The target is a bacterial DUF4843 domain-containing protein.

Target sequence: MKKTLYFVLSVILLTHTACFKDPEVLYSGPAVVEFNAAIVAGAPVSFPTINVNNGAGDIFARVNLVGEQRPNDVTILYRVDPTRTTAVEGTHYQLLNKVGSNGSFVIPANRSTAECGVRILQSAPSPGNAVLLVLELLGTEDGSIKASENYKRLTYRIML

Starting minibinder: MPKFLVIIIHRPADDFEEVDEKDLEKYLYMENPKVLLIEAKSKEEAKEIGKKWWLKRYNRPGYLVVIPLEQ

A model of the two together, with the target as the first chain:
Amino acid sequence: MKKTLYFVLSVILLTHTACFKDPEVLYSGPAVVEFNAAIVAGAPVSFPTINVNNGAGDIFARVNLVGEQRPNDVTILYRVDPTRTTAVEGTHYQLLNKVGSNGSFVIPANRSTAECGVRILQSAPSPGNAVLLVLELLGTEDGSIKASENYKRLTYRIML
Amino acid sequence: MPKFLVIIIHRPADDFEEVDEKDLEKYLYMENPKVLLIEAKSKEEAKEIGKKWWLKRYNRPGYLVVIPLEQ
Repeated sequence: MKKTLYFVLSVILLTHTACFKDPEVLYSGPAVVEFNAAIVAGAPVSFPTINVNNGAGDIFARVNLVGEQRPNDVTILYRVDPTRTTAVEGTHYQLLNKVGSNGSFVIPANRSTAECGVRILQSAPSPGNAVLLVLELLGTEDGSIKASENYKRLTYRIML
Repeated sequence: MPKFLVIIIHRPADDFEEVDEKDLEKYLYMENPKVLLIEAKSKEEAKEIGKKWWLKRYNRPGYLVVIPLEQ
């Protein structure tokens, strides 16, 4: 009798305690994508510049999904920022994948990272000079994943 | 039981950083914030509940603000 009573009381206490500890979500911001290189420094806002050699070939920047993983592959768009870029497509670089005028890459289902790839072409050498290729994340076409305003931009400084 | 708002904002570093309530506004425009209502015995318990909840979903720490609610 006493052992059975203690067991029943323990079960009741466990079930009530578990219910009272679950947080209630009052607000949830949107999922975003960011360049991993931007967050390594721990800065609240970061748009890093990475030096690359003329003719480096295919290079990749890791992109993180900040938010819940999706059950299906997700296409992320990015653009070459025309106001900050001095590199010329077809001369200094190519995008490895496009959707329309945008670059693209895929975050696989149930994953939180992917690689944003570009090709650094071999162009005419110009020692002491460089051109800039500025990539800016856009998120998904439908806006269900947005670009991180603080970590959405990455510059390749292509040393000629 | 005491109630707390636990606000967690994506942080670009490996550790949680507790932020004073008075500074909260400068972080709300950054990333994917969550506002949680947590019942706990103390502020420290509310923080731990919020951190555990967050890490299950984001696998990264964040800026954290804990605001006790009137009893």

Every structure and binding effect described here comes from computation, not experiment.

The binder's loop residue Met30 rests on target Pro44, while its neighbor Glu31 touches and hydrogen-bonds to target Ser148. Is M30F+E31P bad news for binding?

No, the predicted news is neutral, and the starting design remains the running best. Phe30 still meets Pro44, and Pro31 trades Ser148 for target Val32, perhaps an even exchange.

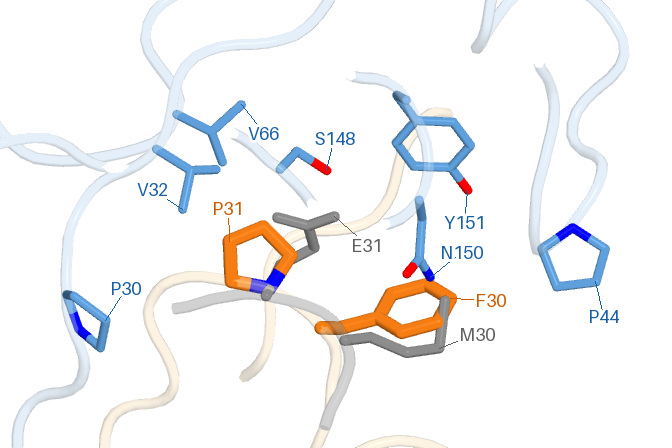
M30F+E31P near target Val32, Pro44 and Ser148, with old side chains gray, new ones orange and target residues blue. Each close-up shows one of several predicted models, with close polar atoms joined by dashes; the text follows the consensus of the predictions, so the two can differ.

In the binder's second strand, Val35 lies against target Leu26 and Tyr27 and hydrogen-bonds with them backbone to backbone. Glu39 grazes target Phe20. Would dropping V35R+E39I from the panel mean missing a better binder?

No, drop it, as predicted binding declines. The candidate has no reliable placement on the target. Long, charged arginine may suit this nonpolar strand pairing poorly, though E39I could also contribute.

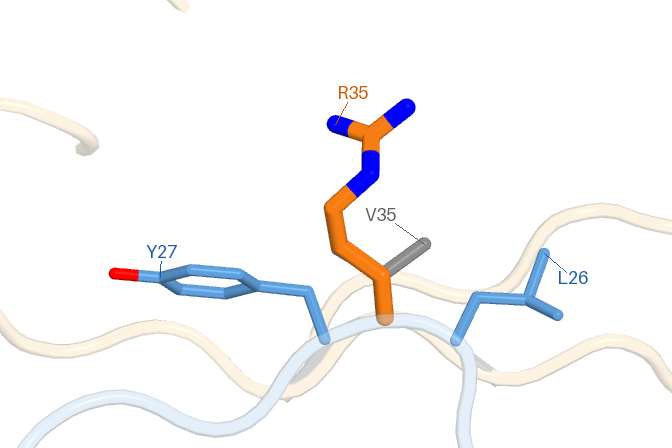
V35R laid onto the earlier pose, beside target Leu26 and Tyr27.

Binder Glu31 bonds to target Ser148, and Lys34, in the second strand, touches and hydrogen-bonds to target Ser28. Does E31P+K34V reduce affinity?

No, it raises predicted affinity and becomes the running best. The binder shifts, with Pro31 meeting target Val32 and Val34 resting on Ser28. Binder Asn32 reaches target Gly29, while Met30 leaves Pro44. Proline may stiffen the loop and valine favors strands, but neither substitution is tested alone.

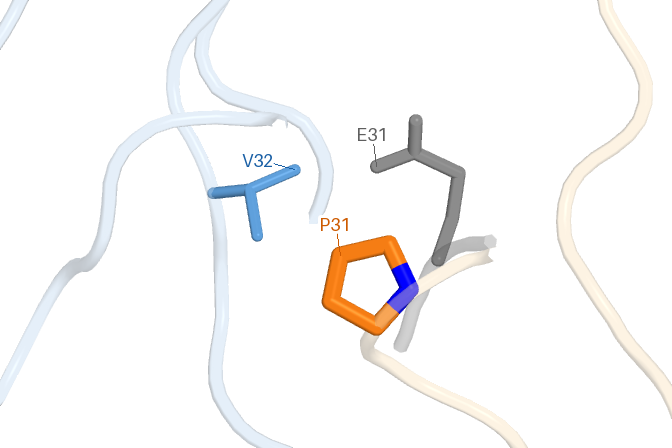
E31P beside target Val32, with the old binder laid onto the new pose.

Binder Pro31 sits on target Val32, and Arg57, in the second helix, only brushes target Glu68. Does P31V+R57K render the binder less effective?

No, it is modelled as about equally effective, so the running best stands. Val31 keeps the Val32 contact, suggesting that another small nonpolar residue can serve. Lys57 forms a salt bridge with Glu68, without a net benefit for the pair.

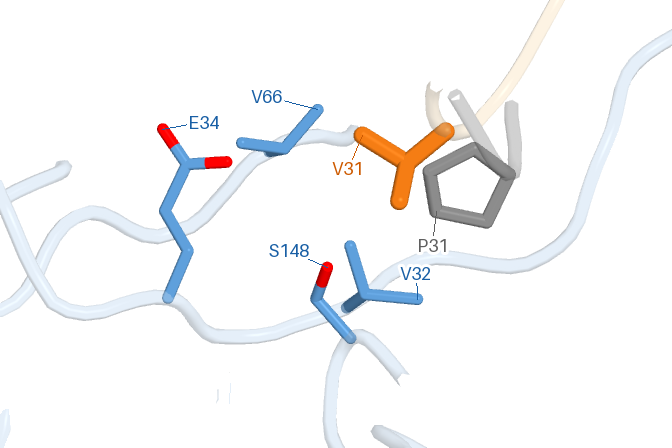
P31V near target Val32 and Val66, with the old binder laid onto the new pose.

Binder loop residues Ala13 and Arg60 have no lasting target contact in the running best. By best estimate, does A13D+R60M strengthen, weaken or preserve binding?

It strengthens binding, by this prediction, and both substitutions are carried forward. In a shifted pose, Asp13 hydrogen-bonds to target Asn36 and forms a salt bridge with target Arg62, while Met60 skims target Leu65 and Ser112. Binder His10 gains packing and a hydrogen bond with target Glu34, though Pro33 loses its backbone bond to Gly29. Aspartate's charge complementarity is a plausible reason, but its share cannot be separated.

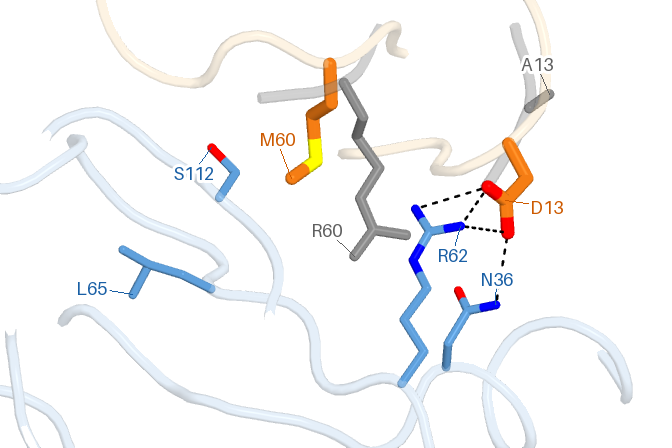
A13D+R60M near target Asn36, Arg62, Leu65 and Ser112, with the old binder laid onto the new pose.

Binder Val35 pairs with target Leu26 and Tyr27, whereas Leu64, in the third strand, has no steady partner on the target. Is V35I+L64I bad news for binding?

Yes, predicted binding suffers, and the candidate is discarded. Ile35 keeps valine's contacts. Binder Tyr58 reaches target Glu68, but His10 stops packing against Glu34. Extra bulk at 35 or altered internal packing at 64 might be responsible, though the contacts do not settle it.

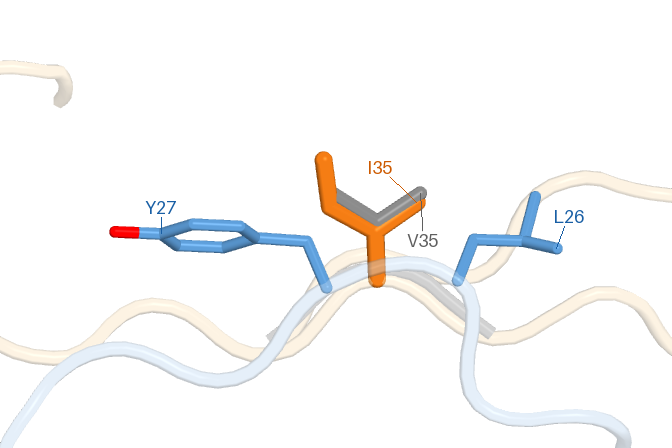
V35I beside target Leu26 and Tyr27.

His10, in the binder's first strand, hydrogen-bonds to target Glu34 and lies against it and Val66. Trp53, in the second helix, covers target Pro23 and Val25. Would dropping H10F+W53F mean missing a better binder?

No, drop it, since predicted binding declines sharply. Phe10 touches Val66 and Gly67 but has no side-chain donor for Glu34. Phe53 keeps tryptophan's partners with a smaller ring. Binder Arg57 and Tyr58 also lose backbone-mediated bonds to target Gln69 and Ser112. Lost polar contacts and reduced coverage may both matter.

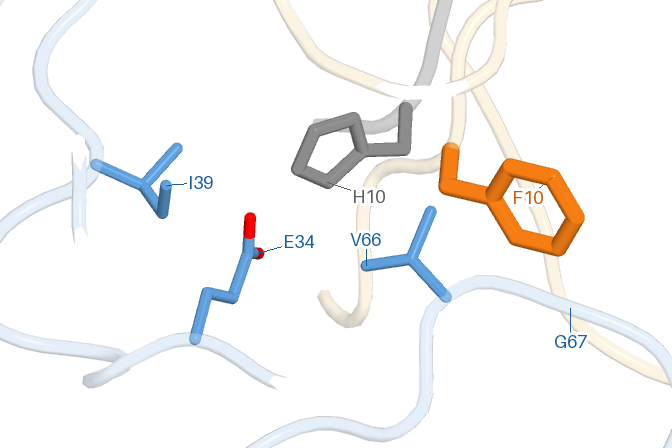
H10F among target Glu34, Ile39, Val66 and Gly67.

Neither Arg11, in a binder loop, nor Lys26, in its first helix, touches the target consistently. Does R11N+K26E reduce affinity?

Yes, it reduces predicted affinity and is not kept. The new residues make no steady contact either, but binder Asp13 loses target Asn36 and Arg62, and His10 loses its packing on Glu34. Arg11 may help position the loop between these two binder residues, although K26E is not ruled out.

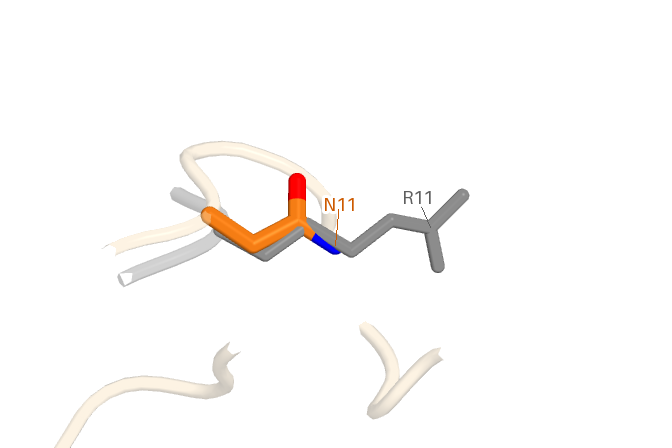
R11N, with no target residue close enough to draw.

Binder loop residue Tyr29 lies across target Gly42, Ala43 and Pro44, hydrogen-bonding to the Gly42 backbone. Does Y29I render the binder less effective?

Yes, it is predicted to be less effective, so tyrosine stays. Ile29 retains only Pro44 from that patch and adds a backbone hydrogen bond to target Asn150. This lone substitution suggests that the target loop prefers a broad ring with a hydroxyl to a short, branched side chain.

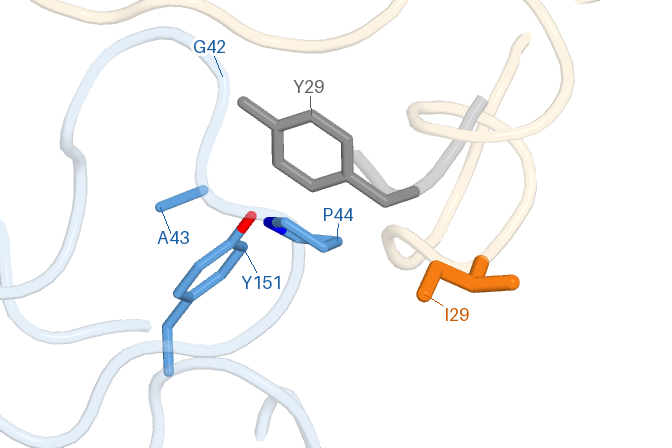
Y29I near target Gly42, Ala43, Pro44 and Tyr151.

Binder loop residue Asp15 has no regular target contact. Arg57 now leans on target Glu68, forms a salt bridge with it and shares a backbone hydrogen bond with Gln69. By best estimate, does D15P+R57K strengthen, weaken or preserve binding?

It weakens binding greatly, by this prediction, and is set aside. Lys57 holds Glu68 but loses the Gln69 bond, and binder His10 no longer packs against Glu34. Pro15 makes no steady contact, yet may distort the loop carrying Asp13. R57K appeared in a neutral pair earlier, though in a different pose.

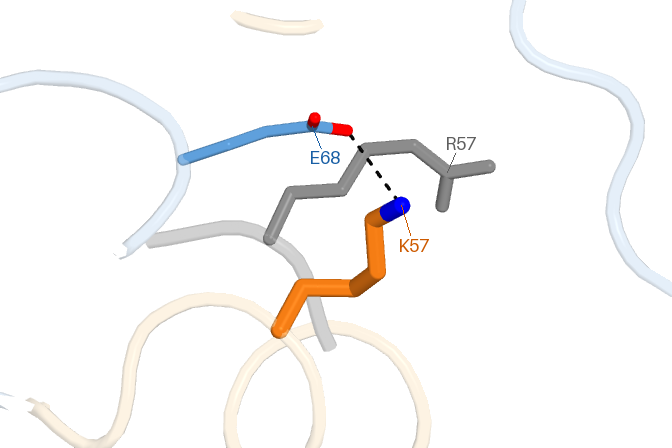
R57K beside target Glu68.

Binder loop residue Ser42 has no lasting target contact, while Arg57 engages target Glu68 and Gln69. Is S42D+R57K bad news for binding?

Yes, modelled binding suffers, leaving the running best unchanged. Asp42 finds no partner, and Lys57 again keeps Glu68 while losing the Gln69 backbone bond. That repeated loss may cost something in this pose, but neither pair isolates lysine.

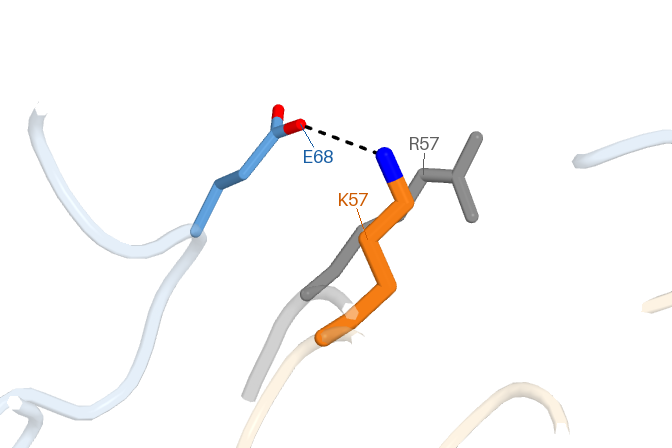
R57K and target Glu68.

In the binder's loops, Met30 now rests on target Ile39, and Asn59 grazes target Gln69 and Ser112. Would dropping M30L+N59G mean missing a better binder?

Yes, keep it. It is predicted to bind better and becomes the running best. Leu30 just brushes target Tyr151, and Gly59 remains lightly against Gln69 and Ser112. Binder Tyr58 gains packing on Glu68 and Met60 on Ser112, while His10 releases Glu34 and Pro33 loses its packing on Tyr27. Glycine may ease the turn after the helix, but the mixed contact changes give no firm explanation.

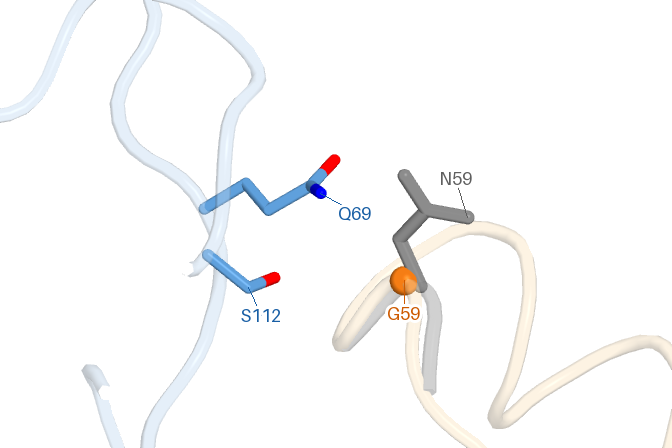
N59G near target Gln69 and Ser112.

Leu36, in the binder's second strand, nestles against target Pro23 and Val25. Does L36K reduce affinity?

Yes, it reduces predicted affinity severely, so leucine stays. Lys36 touches target Glu24 instead. Along the strand, binder Leu37 loses its packing on Glu24, Ile38 leaves Pro23, and Glu39 loses a salt bridge with target Lys21. A charge on this hydrophobic patch probably unseats the neighboring stretch.

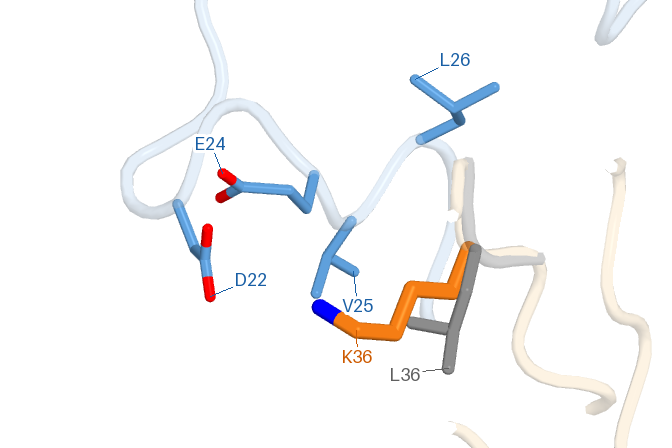
L36K near target Asp22, Glu24, Val25 and Leu26, with the old binder laid onto the new pose.

Binder Arg57 lies against target Glu68 and bonds to Gln69 through the backbone. Does R57E render the binder less effective?

No, it is computed to be about equally effective, and the running best keeps arginine. Glu57 brings a like charge near Glu68 but preserves the Gln69 bond. Binder His10 regains Glu34, and Gly59 bonds to Ser112 as Met60 leaves it. Positive charge at 57 seems dispensable, and the backbone contact may matter more.

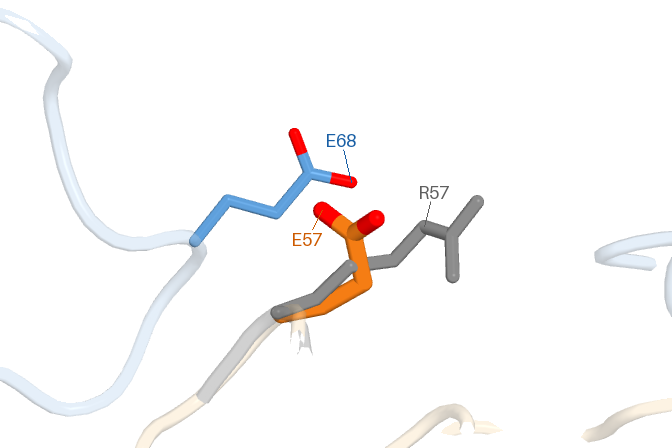
R57E beside target Glu68.

Binder Pro33, just before the second strand, skims target Tyr27, Ser28 and Gly29, and Val34 rests on Ser28. By best estimate, does P33I+V34L strengthen, weaken or preserve binding?

It weakens binding, by this prediction, and is not carried forward. Ile33 makes a backbone bond with Gly29, and Leu34 keeps Ser28. However, binder Tyr29 loses target Gly42, and Asn32 exchanges packing on Gly29 for Val66. Proline and valine may hold this segment in a more suitable shape.

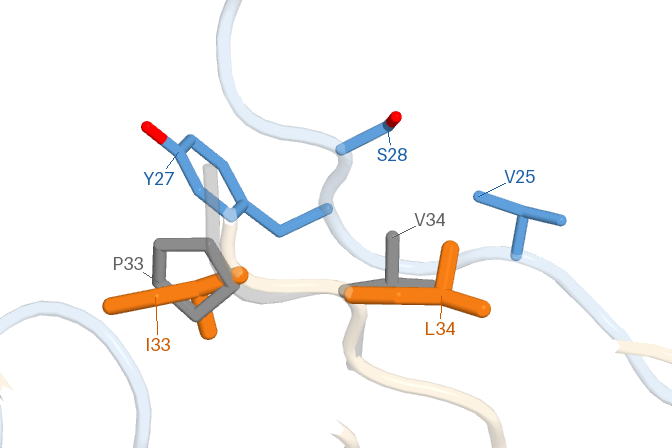
P33I+V34L near target Val25, Tyr27 and Ser28.

Trp54, in the binder's second helix, makes no sustained target contact. Is W54Y bad news for binding?

No, it is good news. Predicted binding rises, making this the running best. Tyr54 has no steady contact either, but binder His10 recovers its packing and hydrogen bond with target Glu34, and Arg57 its salt bridge with Glu68, while Met60 leaves Ser112. The smaller ring may help the helix settle against the binder's own strands, an indirect effect these contacts cannot confirm.

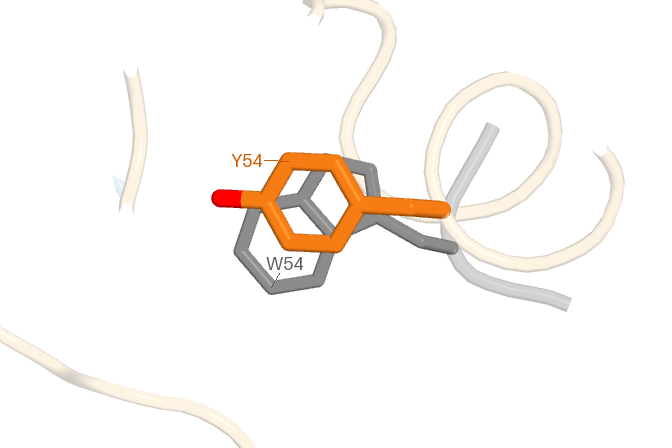
W54Y, with no target residue near enough to show.

Binder Leu30 brushes target Tyr151, and the Gly59 backbone hydrogen-bonds to target Ser112. Would dropping L30N+G59R mean missing a better binder?

No, drop it, because predicted binding falls steeply. Asn30 has no steady contact, and Arg59 leans on target Gln69 without the Ser112 bond. Binder Tyr29 gains target Asn150 and Tyr151, but Pro31 loses Val32 and Tyr151, and Arg57 loses its Gln69 backbone bond. Both loops appear disturbed, so either substitution could be responsible.

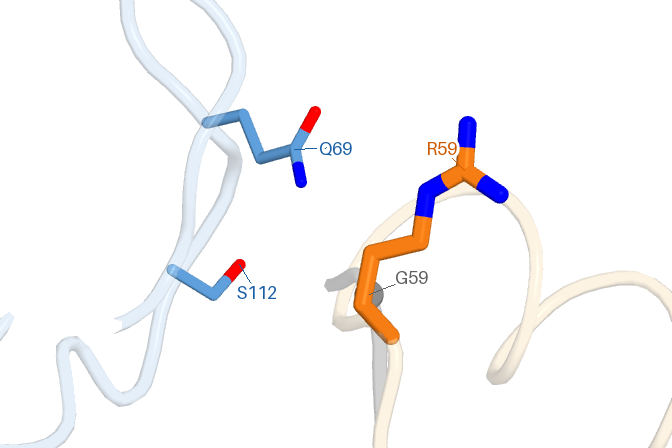
G59R near target Gln69 and Ser112.

The best design overall carries A13D+M30L+E31P+K34V+W54Y+N59G+R60M. It has a confidently modelled interface and is predicted to bind far better than the start.

Final sequence: MPKFLVIIIHRPDDDFEEVDEKDLEKYLYLPNPVVLLIEAKSKEEAKEIGKKWYLKRYGMPGYLVVIPLEQ

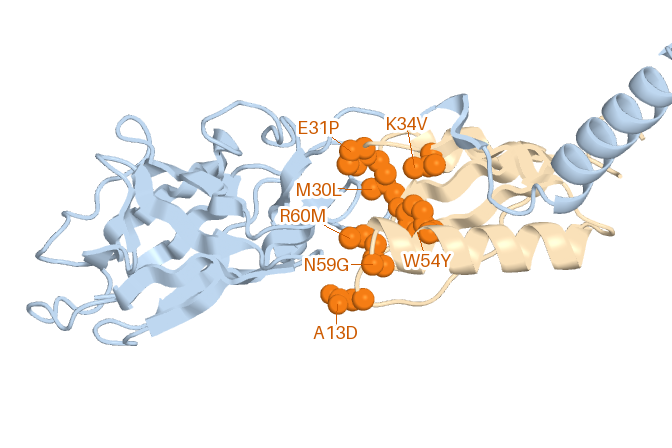
The final complex, with the target pale blue, the binder pale orange and side chains that differ from the start as orange spheres.

The predictions favor a binder strand that pairs with target Glu24, Leu26 and Tyr27 through the backbones of Val35 and Leu37. Alongside it, hydrophobic binder residues Leu36, Ile38, Ile49 and Trp53 cover target Pro23, with Leu36 and Trp53 also reaching Val25.

Around this core, they favor binder Tyr29 on the target's Gly42 to Pro44 loop, a small nonpolar residue at 31 against target Val32, and Asn32 bonding to the backbones of target Pro30 and Val66. Binder His10 supplies a donor for target Glu34, and Asp13 a negative charge for Arg62 and a partner for Asn36. Binder Arg57, Tyr58 and Gly59 meet target Gly67 to Gln69 and Ser112, largely through packing and backbone bonds, with little apparent need for positive charge at 57. Tyrosine is preferred to tryptophan at 54, despite lacking direct contact.

The clearest things to avoid, on these predictions, are lysine at binder position 36 and isoleucine in place of Tyr29. Evidence from paired substitutions also counsels caution about enlarging Val35, removing His10's hydrogen bond, reshaping the loop around Asp13, replacing Pro33, or combining a polar residue at 30 with a bulky one at 59.